Scientist: The target is a dehydrogenase from Neptunomonas: MGNSYLQFHIELLKQTHNQLLTYPPFKDAENPDDEAFLDALVAVITLTENQEADYLSHGQDLLTQWIRRYPDTAPLIPRDLFWFYGGDCLHFMPDEEINLFQQLDEARWEAEQTNEPYDYAPMRARILGLTALH

The starting design is an 83-residue minibinder: MSEEVKKEFVRVLFRGFREYQIELYLKRRDEGLDVEIDEEGLKEFLEKKADRFIERNIPEEEREEARKILMEILDKFVKFVLQ

Co-folded model of the target and the binder:
Amino acid sequence: MGNSYLQFHIELLKQTHNQLLTYPPFKDAENPDDEAFLDALVAVITLTENQEADYLSHGQDLLTQWIRRYPDTAPLIPRDLFWFYGGDCLHFMPDEEINLFQQLDEARWEAEQTNEPYDYAPMRARILGLTALH
Amino acid sequence: MSEEVKKEFVRVLFRGFREYQIELYLKRRDEGLDVEIDEEGLKEFLEKKADRFIERNIPEEEREEARKILMEILDKFVKFVLQ
């Protein structure tokens, strides 16, 4: 994929999935409802990789369920994923966080206008790092 | 048209995109509708934002030309956020 923004978030969700597997109740998941949640998480990864028409909506539903059903593990979720999937996930983000990711999206837009390739991860690090210092 | 006006328009588009996503979520949750983000629906939603932006920010005698420029930006924006 030539879309570093998409690939960044796919990798981030995969890493978060691997972390989740090490925490209760998922470490020893015997409850069918908990196993179904893990299956839904994997499904969202696949939908996102394929850019299925409804992948954003499924991601929104997944993250909302995660916070509701498994609040002890919700801090594992990188804030980037709430912004990336959007929708009602924005309710979990304070205004200052929304402003930071908005600035990052504006930078992505400006980079796209130059038609020069860019890598999202270094861009994110510069913009979020500079804003955090202020 | 100045670059500052174009930048402010893009900010309006980003906020509009977020509002659109919330609107679709509420339709799925509250009305049980099976609606998804699609290019045409997003364009229609953002065009209303563009019309309001033009009315508030562009002198009447410049609006026809400004609309051409801003609609080109809107079309690129929709492809950008749905890619």

Where do they meet?

Colleague: Every structure and binding effect here is predicted, not measured. Binder helix 1 runs along an acidic surface, where its R11 and R18 pair with target E106 and D105, and its R28 reaches target S57. Binder V10 and F14, with I73, F77 and F80 from helix 3, gather around target W109. A binder loop lies beside target D54 and L56.

Scientist: Taking that binder as the template, what does F77V do in helix 3?

Colleague: It scores about level with the template. Valine touches target W109 as phenylalanine did, though binder I73 loses that contact and binder Q21 gains one with target L90. The mutation is not kept.

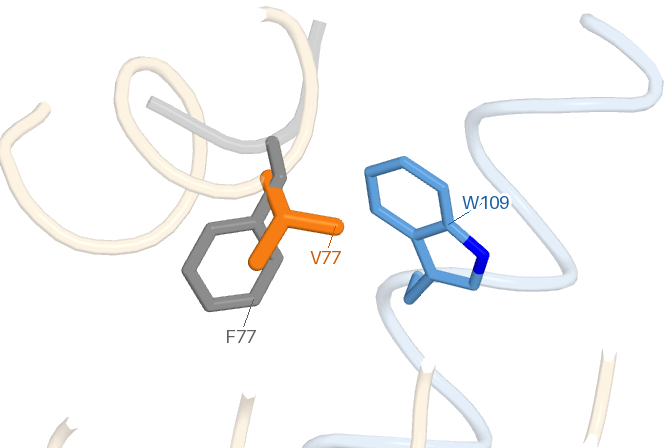
F77V beside target W109, with the old side chain gray, the new one orange and the target's residues blue. Here and below, any dashes link polar atoms that lie close in one sampled model; the text goes by what most predictions agree on, which may be fewer bonds.

Scientist: And R11Y, in helix 1?

Colleague: Predicted binding hardly changes. Tyrosine still rests against target E106 but has no charge for the salt bridge. Binder R18 gains a bridge to target D95, which may compensate.

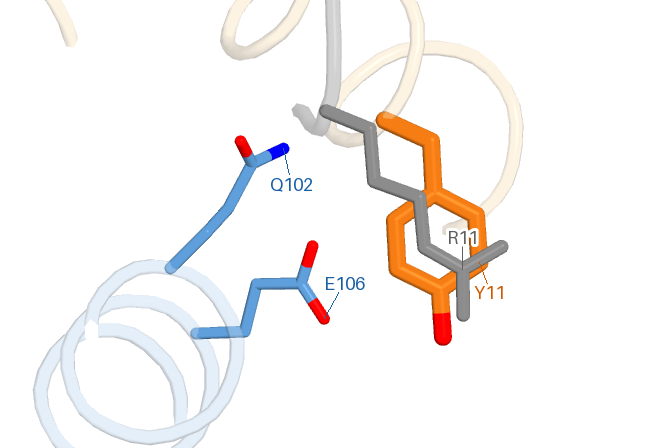
R11Y with target Q102 and E106.

Scientist: What about R11M, F14L and F80V together?

Colleague: That variant is expected to be a far weaker binder, and it has no reliable placement on the target. In the template, R11 pairs with target E106, F14 covers target Q102, D105, E106 and W109, and F80 covers target R108, W109 and E112. Removing two broad rings plausibly hurts, but no single mutation can be blamed.

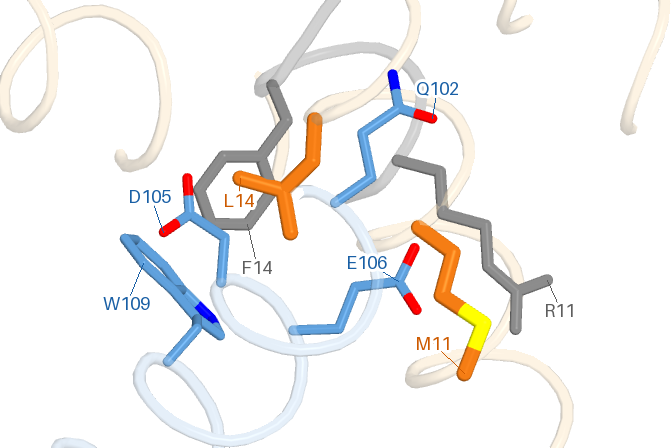
F14L and R11M with target Q102, D105, E106 and W109.

Scientist: How does R11Q fare?

Colleague: It roughly ties with the template. Like tyrosine, glutamine stays against target E106 without the salt bridge, so that charge pair looks dispensable.

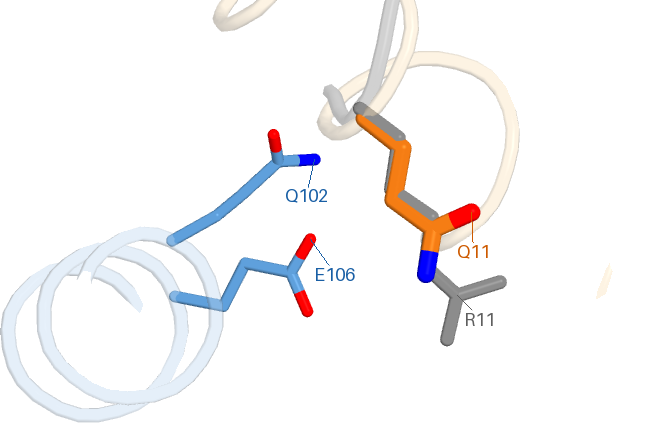
R11Q with target Q102 and E106.

Scientist: What of E8L in helix 1, with V35A and I37L in the loop?

Colleague: This variant scores above the template and replaces it. Binder positions 8 and 35 make no lasting target contact before or after, and L37 only grazes target A53 and L56, where isoleucine sat against L56. Elsewhere, binder R18 and Q21 gain hydrogen bonds to the target backbone at W83 and Y85, respectively. Helix 1 may be seated better, though which mutation does that is unclear.

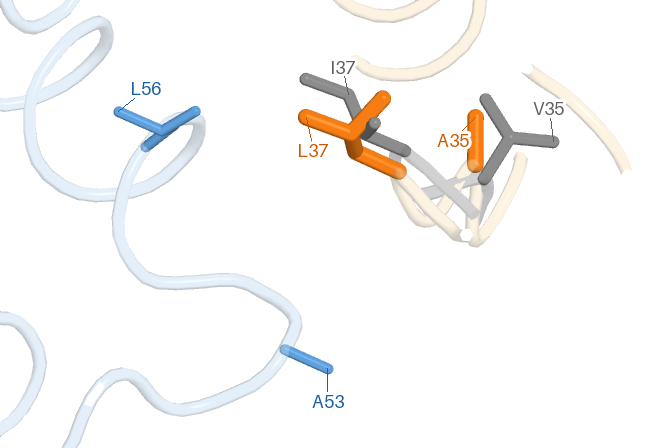
I37L and V35A with target A53 and L56.

Scientist: On that template, what do R18I, Q21L and I73L do?

Colleague: They score far below it, with no dependable bound arrangement. Hydrocarbon side chains at binder positions 18 and 21 cannot make those two hydrogen bonds or the salt bridge to target D105. That is a likely cost, but I73L, beside target W109, could also contribute.

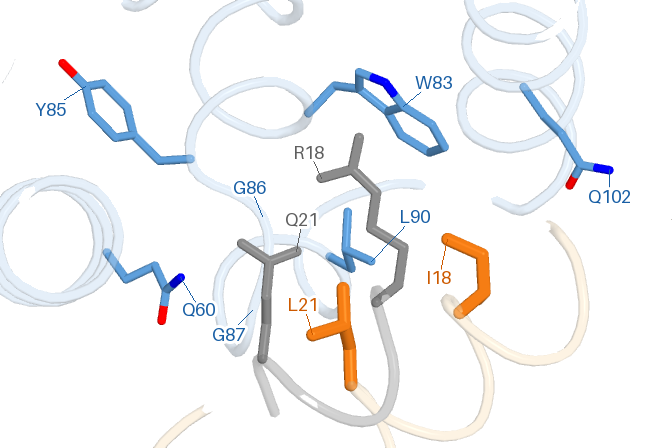
R18I and Q21L with target residues including W83, Y85 and L90.

Scientist: And L37F, F77L and L82A?

Colleague: A much weaker binder is expected. Binder L77 still meets target W109, but F37 and A82 give up light contacts with target A53, L56 and Q51. The binder shifts, and its R18 leaves target W83 and touches I98. New contacts with target G87 and H91 apparently do not make up for this.

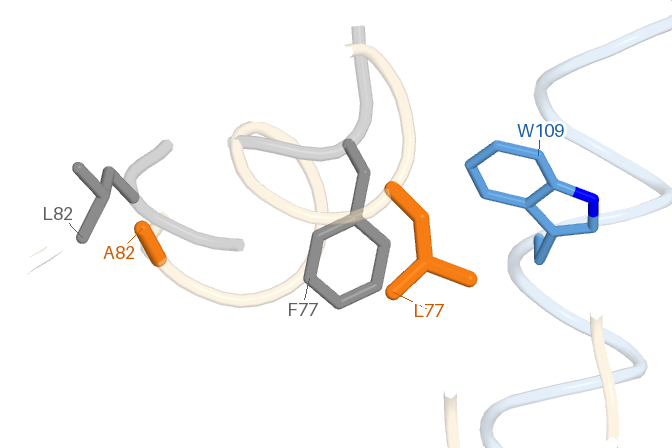
F77L and L82A with target W109.

Scientist: What happens with R28E, in helix 1?

Colleague: It scores far below the template. The arginine lies against target S57, hydrogen-bonds to Q60 and forms a salt bridge with D61, while glutamate holds no steady contact. The acidic surface probably repels the reversed charge.

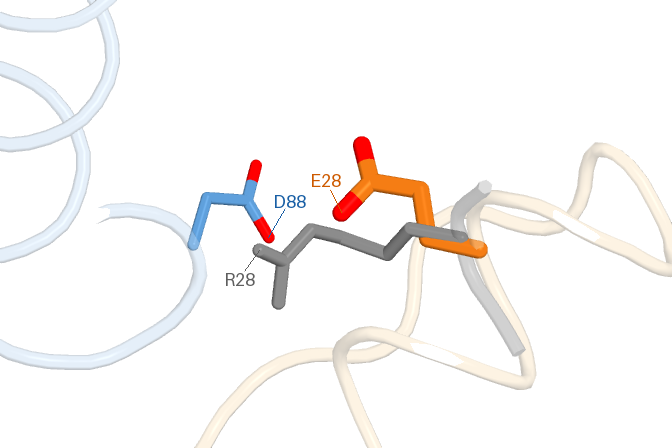
R28E with target D88, the old binder laid onto the new pose.

Scientist: How about R11M, I22E and L82R?

Colleague: This is expected to be a weaker binder. The three positions lose their respective contacts with target E106, G87 and Q51. The binder moves, gaining contacts at target H91 and D88 but losing the bonds from its R18 and Q21 to target W83, D105 and Y85. A glutamate near this acidic patch may be unwelcome, though it is not tried alone.

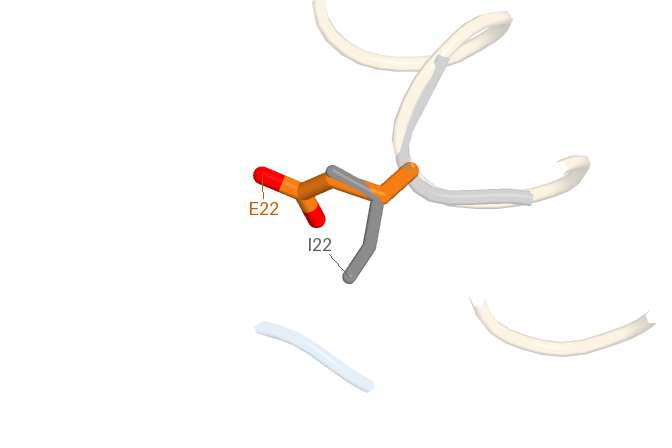
I22E, with the old binder laid onto the new pose and no target residue close enough to draw.

Scientist: And R28A, E36L and F80Y?

Colleague: They score far below the template, and the binder's placement becomes uncertain. Alanine cannot replace arginine's bonds to target Q60 and D61, and tyrosine adds a hydroxyl to the ring that lay on target R108, W109 and E112. Binder E36 only brushed target A53. The three effects cannot be separated.

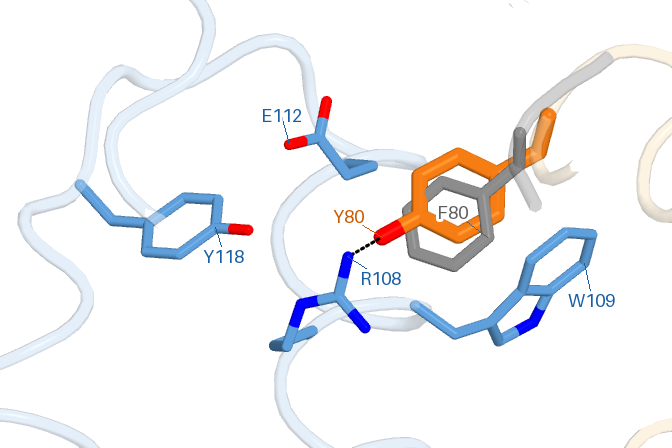
F80Y with target R108, W109, E112 and Y118.

Scientist: What does V10A do, in helix 1?

Colleague: It is expected to make a far weaker binder. Alanine still touches target W109, but binder R11 stops resting on target E106, and binder R18 loses its hold on target W83. Contacts form with target H91 and D88 instead. Valine's two extra methyl groups may set how the whole helix sits.

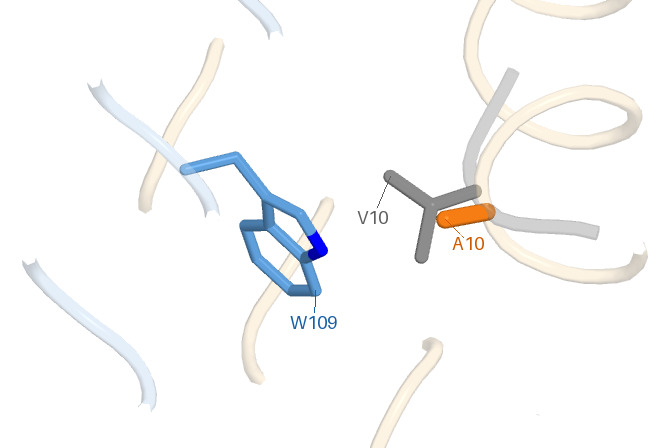
V10A with target W109.

Scientist: And V5I, earlier in that helix?

Colleague: This variant is expected to be a stronger binder, and it becomes the template. Neither side chain has a steady target contact, but binder L37 gains a backbone hydrogen bond to target D54 and settles against L56. The effect seems indirect, and the contacts do not show how it arises.

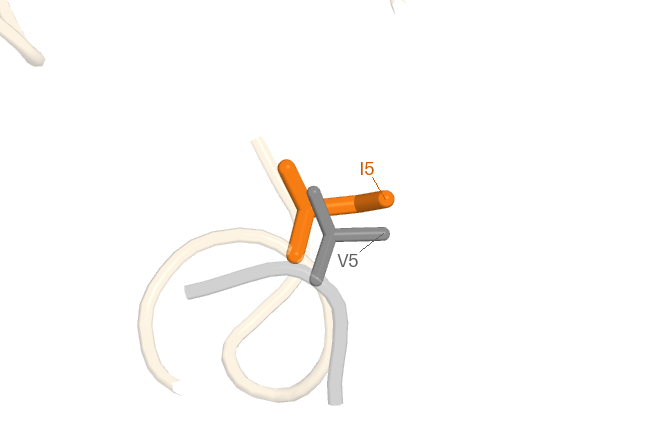
V5I, with no target residue close enough to draw.

Scientist: What about F77M?

Colleague: It scores far below the new template. Methionine keeps the contact with target W109, yet binder R28 loses its bonds to target S57 and D61, and binder L37 its bond to target D54. A flexible chain may brace the binder less well than a rigid ring.

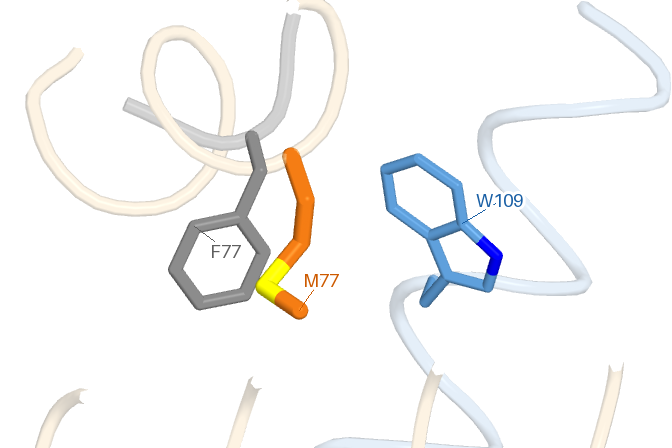
F77M with target W109.

Scientist: And F77R?

Colleague: A far weaker binder is expected, with no trustworthy pose. Where phenylalanine lay against target W109, arginine would bring a charge into a hydrophobic cluster, which is probably costly.

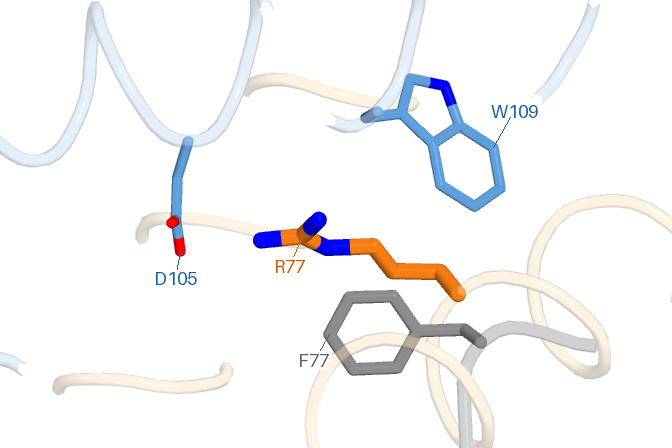
F77R with target D105 and W109.

Scientist: How does E36Y do, in the loop?

Colleague: It scores about the same, so the template stands. Glutamate touches target D54, and tyrosine extends that to S57 and H58, but the extra surface brings no clear predicted gain.

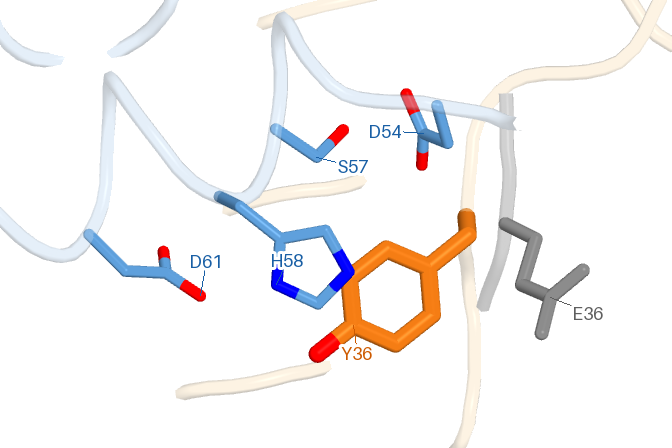
E36Y with target D54, S57, H58 and D61.

Scientist: What of E23K in helix 1, L37I in the loop and E39R in helix 2?

Colleague: Together they score far below the template. Binder positions 23 and 39 have no lasting target contact either way, while I37 loses leucine's contacts with target D54 and L56. Helix 1 gives up its hydrogen bonds to target W83 and Y85 and its contact with G87, gaining others at Q102, H91 and D88. Adding positive charge is evidently not enough, even against an acidic site.

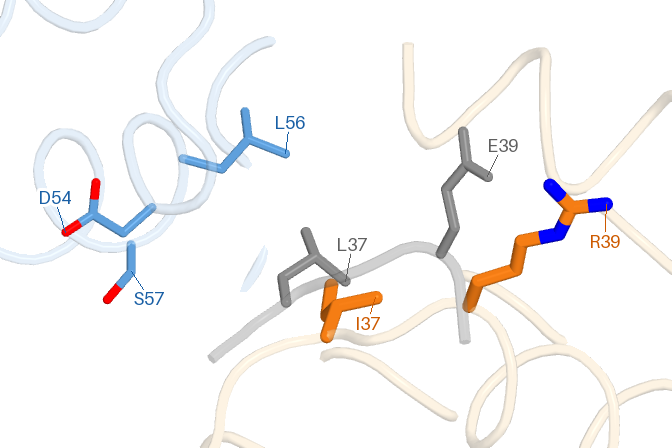
L37I and E39R with target D54, L56 and S57.

Scientist: And R18F alone?

Colleague: It is expected to be a much weaker binder, and no convincing pose emerges. Phenylalanine might lie against target W83 and L90 as arginine does, but it can neither hydrogen-bond to the W83 backbone nor pair with target D105. Those polar bonds probably matter, which also fits the variant containing R18I.

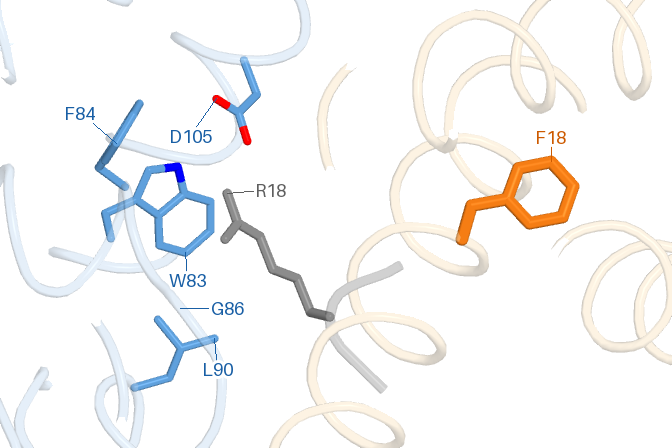
R18F with target W83, F84, G86, L90 and D105, the variant laid onto the earlier design's pose.

Scientist: What does F77V do on the current template?

Colleague: Here it scores below the template. Valine still touches target W109 and binder I73 again loses that contact, but now binder L37 also comes off target L56. A mutation that is neutral in the starting design can carry a cost once other positions change.

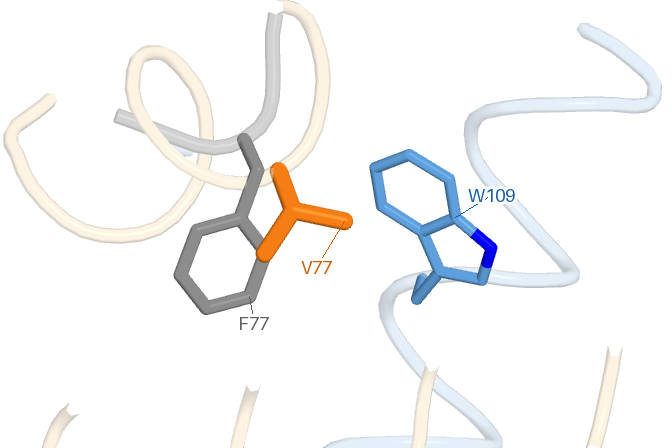
F77V with target W109.

Scientist: Which design comes out best overall?

Colleague: The one carrying V5I, E8L, V35A and I37L, which is expected to be a far stronger binder than the start: MSEEIKKLFVRVLFRGFREYQIELYLKRRDEGLDAELDEEGLKEFLEKKADRFIERNIPEEEREEARKILMEILDKFVKFVLQ

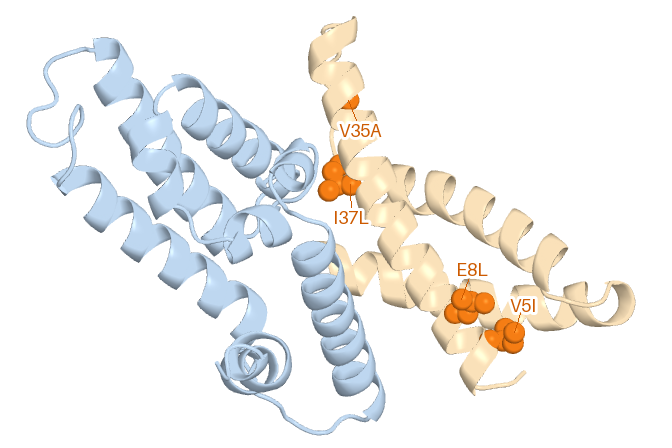
The whole final complex, with the target pale blue, the binder pale orange and the side chains that differ from the start as orange spheres.

Scientist: So what does this target want from a binder?

Colleague: The predictions favor a hydrophobic cluster around target W109, made of binder V10, F14, I73, F77 and F80. Single mutations support valine at 10 and phenylalanine at 77, while the others change only in combinations. They also favor two binder arginines: R18 for target D105 and the W83 backbone, and R28 for target S57, Q60 and D61. In the best design, binder Q21 bonds to the target Y85 backbone, and binder L37 holds the loop against target D54 and L56.

Binder positions 11 and 36 tolerate some variety, and a residue off the interface, such as I5, can help. The predictions argue against shrinking binder V10, putting a smaller, flexible or charged side chain at 77, making 18 hydrophobic or making 28 acidic.